Client: My target is a MarR family transcriptional regulator from Bacillota, possibly just one domain of it.

Target sequence: MSDLKFKEINLQKGQFTFLTRICENQGTNQIDLSNLLKVDKTTTTKAIQKLIEAGYIEKKRDDIDKRMWRLYPKEKALKTYTFIIEEENRNIQACINNFSEEEKKLVSKLIKKMRKNIENDWKEIKNF

Starting minibinder: MSEMARNLEALAVKFFKVSRERRENGELTPEAEELAKDIIRLFAAVFGMDLPDDEDPFEFLEERFGVR

Folding the sequences together gives this model.
Amino acid sequence: MSDLKFKEINLQKGQFTFLTRICENQGTNQIDLSNLLKVDKTTTTKAIQKLIEAGYIEKKRDDIDKRMWRLYPKEKALKTYTFIIEEENRNIQACINNFSEEEKKLVSKLIKKMRKNIENDWKEIKNF
Amino acid sequence: MSEMARNLEALAVKFFKVSRERRENGELTPEAEELAKDIIRLFAAVFGMDLPDDEDPFEFLEERFGVR
Repeated sequence: MSDLKFKEINLQKGQFTFLTRICENQGTNQIDLSNLLKVDKTTTTKAIQKLIEAGYIEKKRDDIDKRMWRLYPKEKALKTYTFIIEEENRNIQACINNFSEEEKKLVSKLIKKMRKNIENDWKEIKNF
Repeated sequence: MSEMARNLEALAVKFFKVSRERRENGELTPEAEELAKDIIRLFAAVFGMDLPDDEDPFEFLEERFGVR
């Protein structure tokens, strides 16, 4: 009820992630998007179809491989992308409200460290 | 600012997949499992998603991101 802006966008919460990645990786395809987000192909296809039907993205045939479809954001998606990122930044600031400056620096460093650890070949890391 | 949110989204996707796989394989101690649930709750809050207190955070991941 209190989040009327999400209702105005008319997107389900999980679909925002697909939208932001398409805006940041214009020309991506369904397979790469599924792998990037670690979401199964069926769920990815359904999310993309809903974004097309809502007027956020479009498919275009690849200029070189005409059997390949590439995904591009429309203007509506690019405007919504800005809103989504601003809301996420606002929520991050709320999460660290009342943190000291040292705690803010530490949490930022730890988030980057966690991302780096996961992105390394971590099947060789057993202490998780 | 948008860079931080992008990093958190990328971390969340990978963290969800990895922690679920380790839980399914019996590789999480009870303490690590509770930490993973708390981290999932934090990501839900950052992304503006409603995760009820009585819902298993790992089930929430599967519904919202299609992670298995």

What is the site like?

Consultant: It is mostly helical, with a short loop at target K38, V39 and D40, and it mixes hydrophobic and charged side chains. The starting binder has no reliable placement on it. Every structure and outcome here is predicted, and none rests on a binding measurement.

Client: Does the mutation L8E, in the binder's first helix, strengthen its hold on the target?

Consultant: No, predicted binding gets weaker. A charge replaces a hydrophobic side chain, but neither version settles into a clear pose, so contacts cannot explain it. The starting sequence remains the working design.

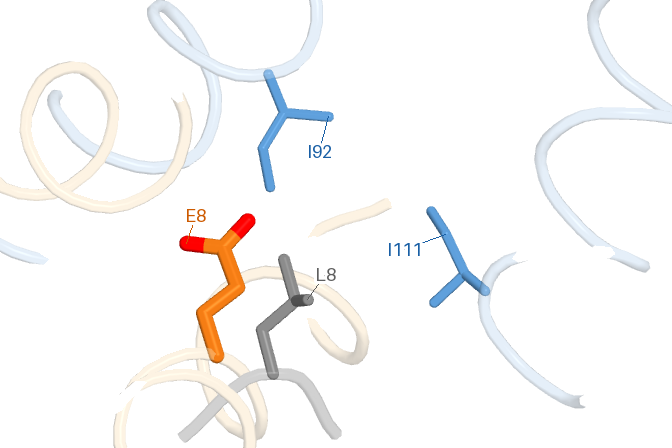
L8E near target I92 and I111, with the old side chain gray, the new one orange and target residues blue. Dashes in these pictures mark polar contacts in a single prediction; a bond that most other predictions lack is treated as absent in the text.

Client: Is A10Y, in the same helix, expected to enhance or reduce affinity?

Consultant: Neither. The tyrosine finds a position against target R115 and E119, hydrogen bonding to the latter, yet that brings no clear advantage. Alanine stays.

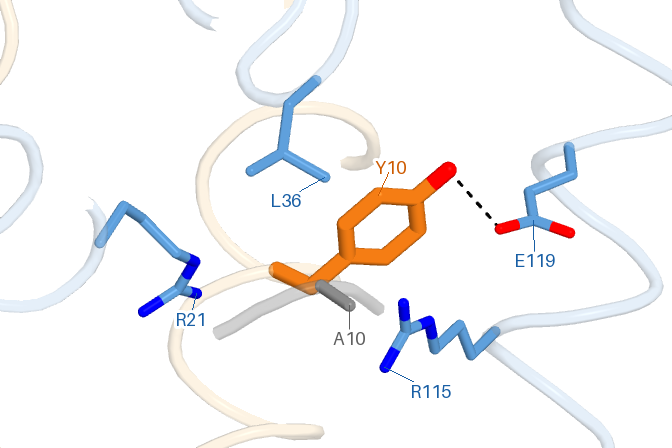
A10Y with target R21, L36, R115 and E119.

Client: Can G66P, in the binder's tail, be regarded as beneficial?

Consultant: No, it is predicted to be inconsequential. Proline restricts a backbone that glycine leaves flexible, but the placement remains uncertain, and the mutation is left out.

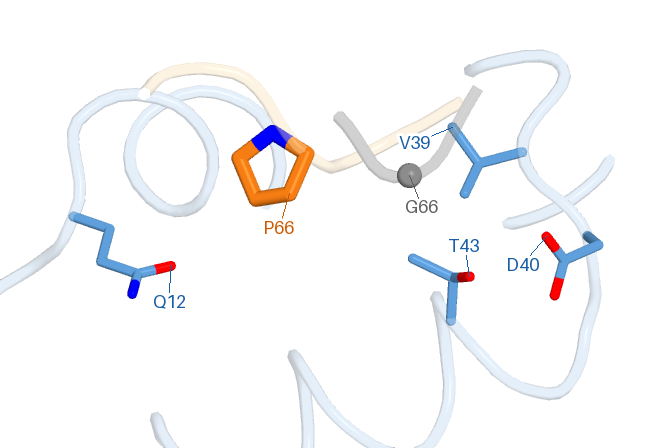
G66P with target Q12, V39, D40 and T43.

Client: Say what L11Y in the first helix and G48Y in a loop do together.

Consultant: They loosen the modelled interaction and are dropped. Both add aromatic bulk, but with no dependable pose and no separate test, neither can be singled out.

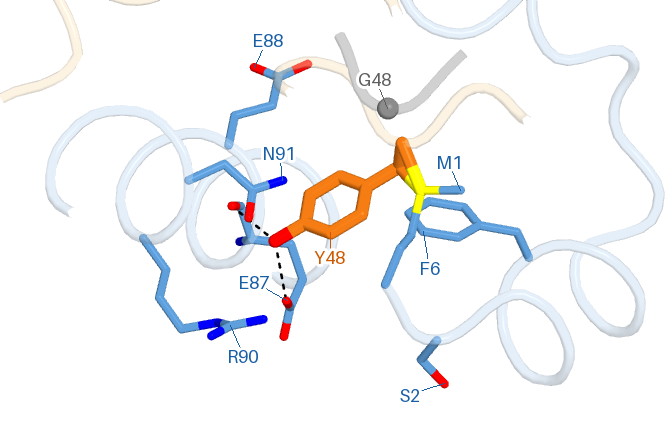
G48Y with target residues including F6, E87, E88 and N91.

Client: Indicate whether F47W, at the end of the second helix, raises, lowers or preserves binding.

Consultant: It preserves predicted binding. Tryptophan rests against target F16, T17, I84 and E88 and hydrogen bonds to E88. Those contacts look useful but yield no clear gain, so it is not adopted.

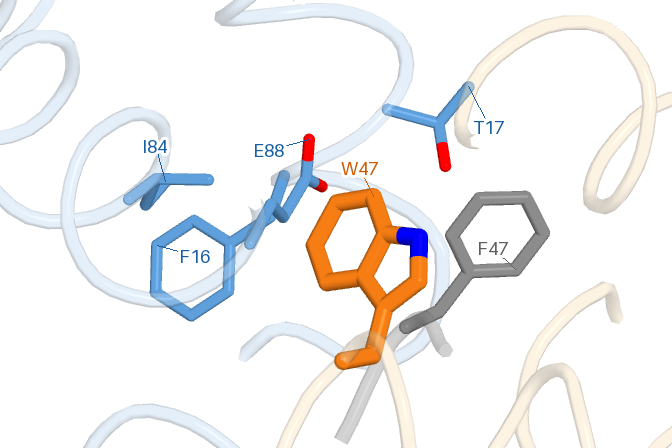
F47W with target F16, T17, I84 and E88.

Client: Any binding benefit from F47H?

Consultant: Yes, a large predicted benefit. The phenylalanine version has no settled pose, whereas histidine sits against target F16. Since tryptophan touches more without helping, a smaller, polar ring may suit this spot beside the acidic target E88. This becomes the working design.

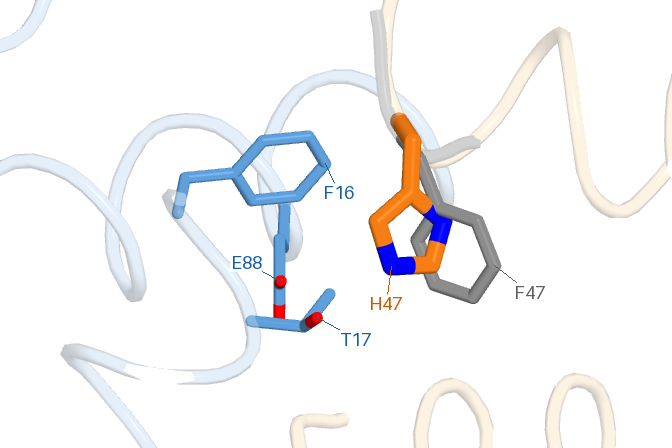
F47H with target F16, T17 and E88.

Client: Does S2K, at the start of the first helix, strengthen the hold?

Consultant: No, computed binding gets weaker. Serine only grazes target I85 and N89, while lysine forms a salt bridge with target E24 and a hydrogen bond to Y81. However, binder R6 loses its salt bridge to target E88, and binder V18 leaves target I118. The new contacts may come at the expense of the helix's overall fit. Serine stays.

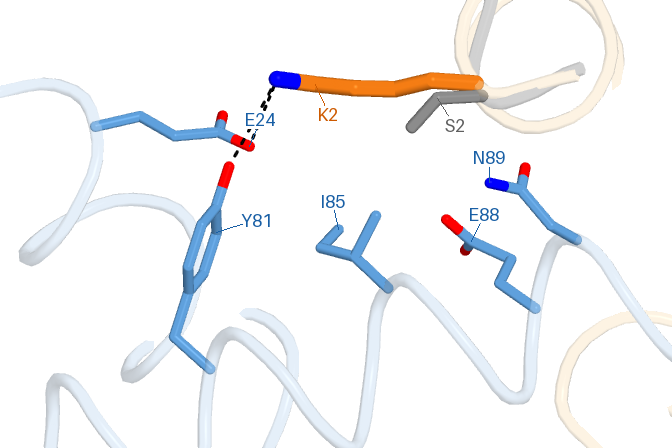
S2K with target E24, Y81, I85, E88 and N89.

Client: Is M4Y expected to enhance or reduce affinity?

Consultant: It is expected to reduce it. Methionine, in the first helix, lies against target I92, S108 and I111. Tyrosine adds a hydrogen bond to the backbone of target K104 but gives up I111, and binder R68 leaves target D40. A flexible chain probably fits this patch better than a rigid ring, so methionine is kept.

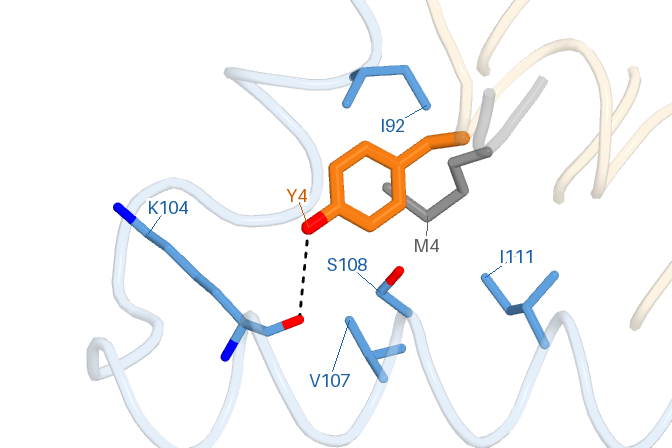
M4Y with target I92, K104, V107, S108 and I111.

Client: Can N7T in the first helix, with L35M in the second, be regarded as beneficial?

Consultant: No, the pair is predicted to be detrimental. Threonine touches target I111 and R115 but lacks asparagine's contact with K112 and its hydrogen bond to R115. Methionine loses leucine's packing on target M114, although binder F15 now reaches that residue. Either mutation could be responsible, and neither is kept.

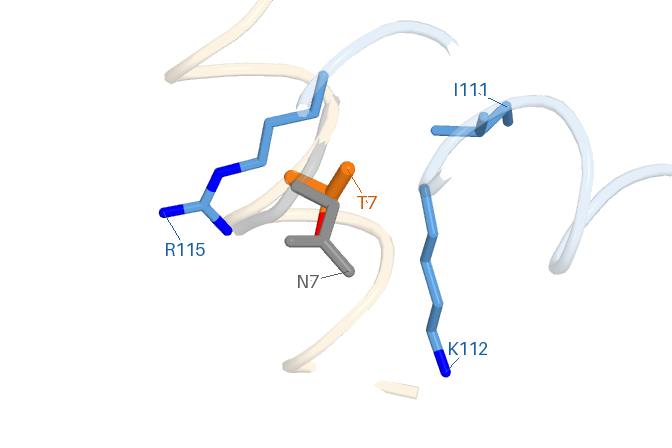
N7T with target I111, K112 and R115.

Client: Say what A10V and K14L, both in the first helix, do to the interaction.

Consultant: They tighten it greatly in the prediction. Valine keeps alanine's contact with target R115 and adds K38. Leucine gives up lysine's salt bridge to target E119 but nestles among K38, I118, E119 and W122, and binder V18 gains target D121. Covering nonpolar surface, including the carbon stems of charged residues, plausibly outweighs an exposed ion pair. The credit cannot be divided, and both join the working design.

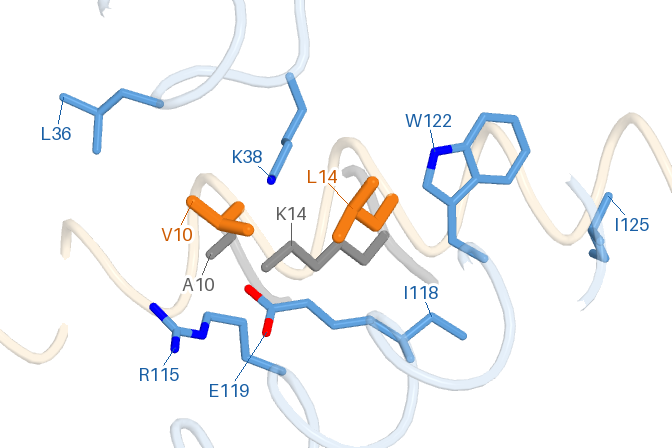
K14L and A10V with target residues including K38, R115, I118, E119 and W122.

Client: Indicate whether F15S raises, lowers or preserves binding.

Consultant: It preserves computed binding. This first-helix phenylalanine leans on target I118, which serine hardly reaches. Binder R22 trades its salt bridge with target D121 for contact with I125, and binder L35 leaves target M114. The ring seems dispensable, but without a gain the working design is unchanged.

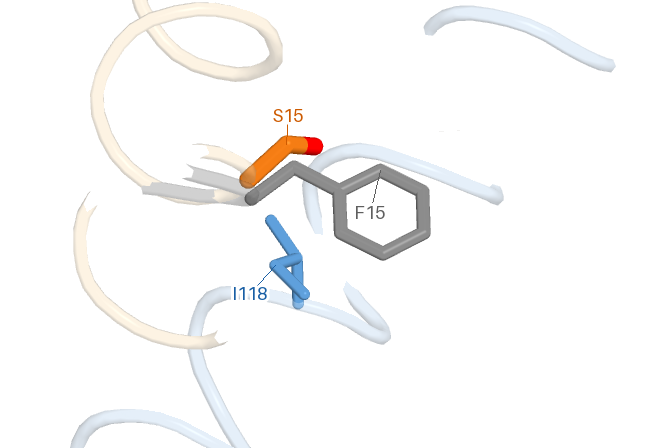
F15S with target I118.

Client: Any binding benefit from E9V, also in the first helix?

Consultant: No predicted benefit, and no harm. Glutamate's salt bridge to target R21 gives way to valine packing on target T17. Elsewhere, gains such as a backbone hydrogen bond from binder G48 to target K13 accompany losses such as binder L11 leaving target I118. The changes may cancel, and valine is not adopted.

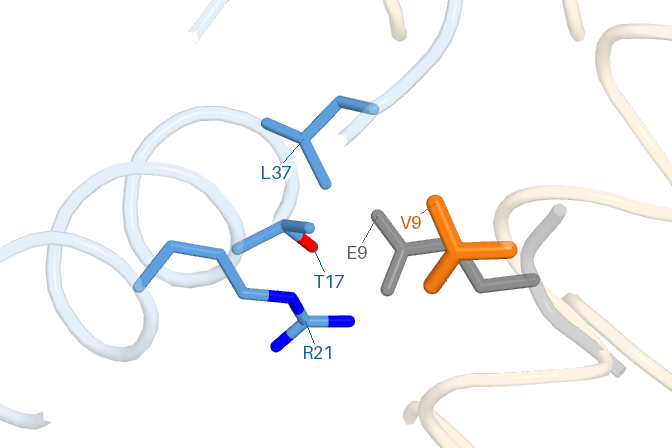
E9V with target T17, R21 and L37.

Client: Does A45P, late in the second helix, strengthen the hold?

Consultant: No, predicted binding gets far weaker. Alanine just brushes target N91, and the proline version makes a backbone hydrogen bond to it, but binder L35 and I39 both lose target M114, and binder V18 loses D121. Proline lacks the amide hydrogen a helix relies on, so it may distort this one. Alanine stays.

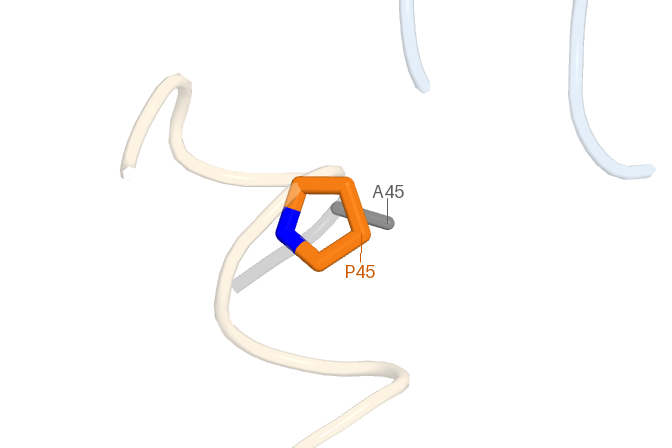
A45P, with no target residue close enough to be drawn.

Client: Is V18I, in the first helix, expected to enhance or reduce affinity?

Consultant: It is expected to reduce it. Both side chains touch target I118, D121, W122 and I125. With isoleucine, binder R64 gains a backbone hydrogen bond to target G14, but binder E21 loses target I125 and binder L35 loses M114. The extra carbon may crowd an already snug fit, so valine remains.

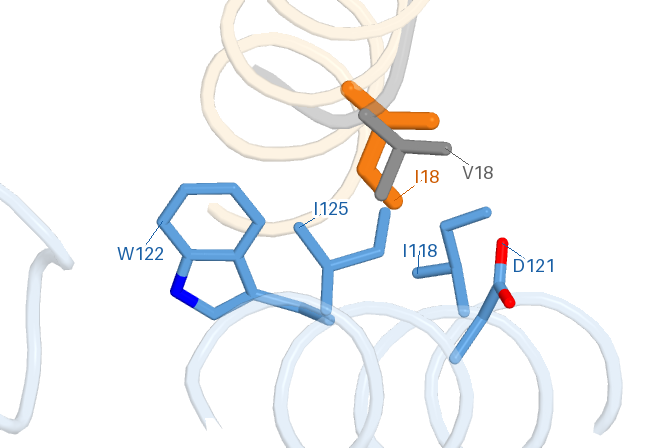
V18I with target I118, D121, W122 and I125.

Client: Can E9Q be regarded as beneficial?

Consultant: Yes, it is predicted to be beneficial. In place of the salt bridge, glutamine hydrogen bonds to target R21 and the backbone of L37, while packing on T17 and L37. Its amide can both donate and accept hydrogen bonds, which may be why it helps where valine does not. Binder G48 and D50 also gain contacts with target K13, F6 and N10, though binder H47 and F65 leave target F16 and binder V10 leaves K38. E9Q enters the working design.

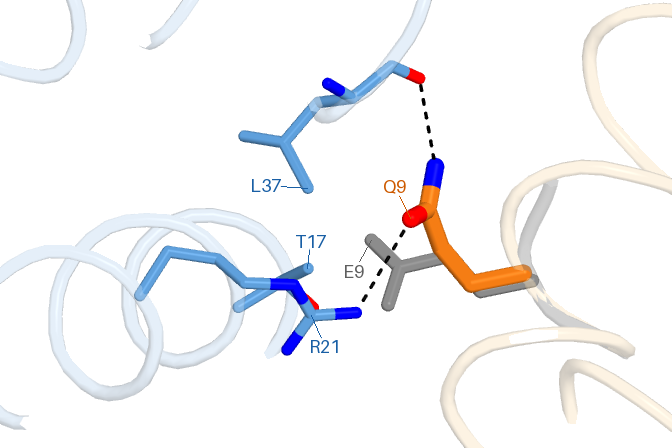
E9Q with target T17, R21 and L37.

Client: Say what L11D does to the interaction.

Consultant: It loosens the modelled interaction severely. Leucine sits against target M114, R115 and I118, and with aspartate the binder no longer has a reliable pose. Burying a charge on this largely hydrophobic patch is probably too costly, even beside an arginine. Leucine stays.

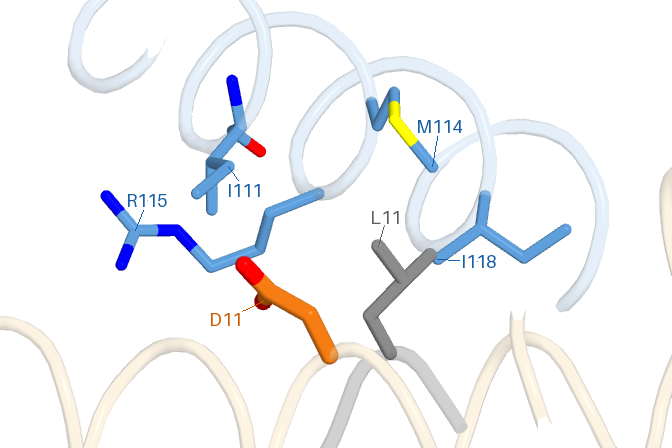
L11D with target I111, M114, R115 and I118.

Client: Indicate whether L14M with F15Y raises, lowers or preserves binding.

Consultant: The pair lowers predicted binding and is dropped. Methionine touches the same target residues as leucine, K38, I118, E119 and W122, and tyrosine still meets I118. Binder L35 loses target M114, but that also happens with the harmless F15S, so the contacts leave this result unexplained.

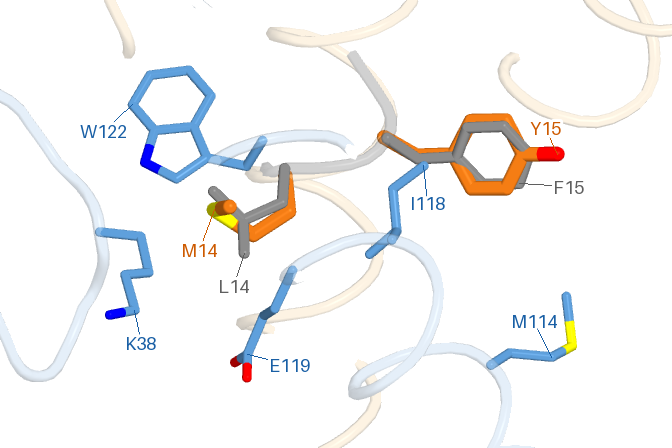
L14M and F15Y with target K38, M114, I118, E119 and W122.

Client: Any binding benefit from F15S now that the working design carries Q9?

Consultant: Again no predicted benefit and no harm. Serine all but loses target I118. Binder V10 regains target K38, while binder V18, L35 and D50 lose target D121, M114 and F6, respectively. Phenylalanine stays, though it again appears nonessential.

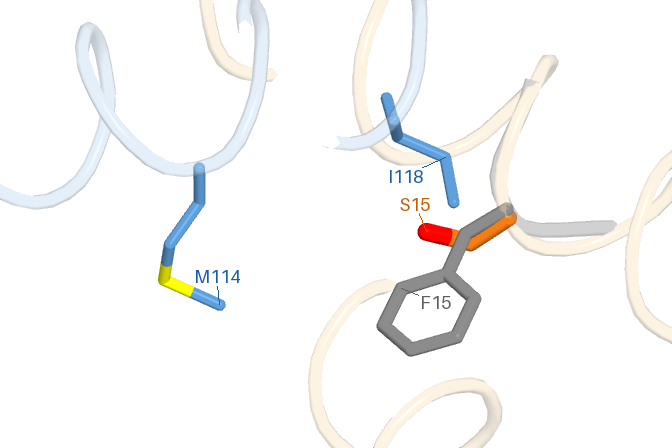
F15S with target M114 and I118.

Client: Do E21K in the first helix and F65M in the third strengthen the hold?

Consultant: No, computed binding stays roughly where it was. Lysine keeps glutamate's contact with target I125 and adds packing and a backbone hydrogen bond at F128. Methionine covers target G14 and T17 as phenylalanine does. Meanwhile binder V18 loses target D121, and binder D50 loses F6 and N10, perhaps offsetting the gains. Neither mutation is carried forward.

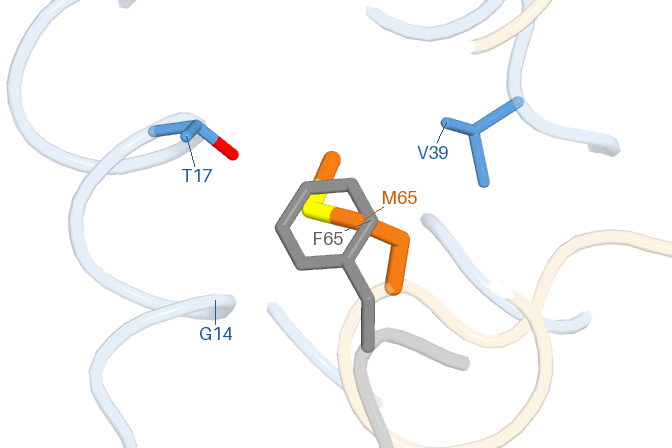
F65M with target G14, T17 and V39.

Client: Which design is best overall?

Consultant: The one carrying F47H, A10V, K14L and E9Q. It is predicted to bind far better than the start, with a confidently modelled interface.

Final sequence: MSEMARNLQVLAVLFFKVSRERRENGELTPEAEELAKDIIRLFAAVHGMDLPDDEDPFEFLEERFGVR

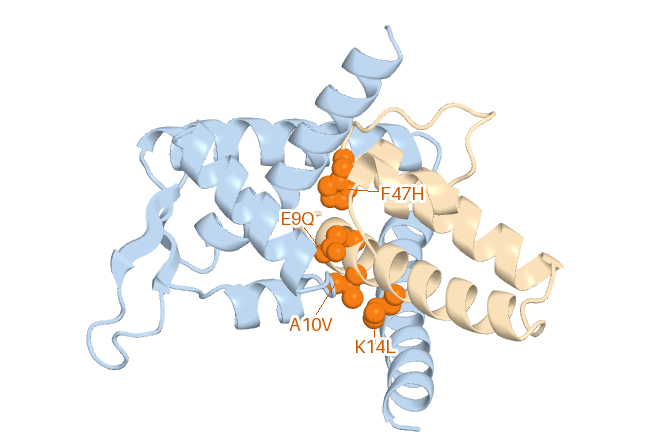
The final complex, with the target pale blue, the binder pale orange and side chains that differ from the start as orange spheres.

Client: So what does this target want from a binder?

Consultant: The predictions favor a first helix that lays aliphatic side chains along the target's stretch from I111 to I125. That means flexible methionine at binder position 4, leucine at 11, compact valine at 18, and valine at 10 with leucine at 14, a combination supported only as a pair. Binder L35 and I39 add packing on target M114.

Beside that strip, the predictions favor polar groups that fit their partners: glutamine at binder position 9 for target R21 and L37, and histidine at 47, which hydrogen bonds to target E88 in the final model. Binder N7 hydrogen bonds to target R115, though its value is not isolated. Position 15 tolerates a small residue.

Above all, the predictions argue against aspartate at binder position 11 and proline at 45, and also against extra bulk at 4 or 18 and lysine at 2. A new salt bridge or hydrogen bond is not enough in itself, since several designs gain one and are still predicted to bind less well.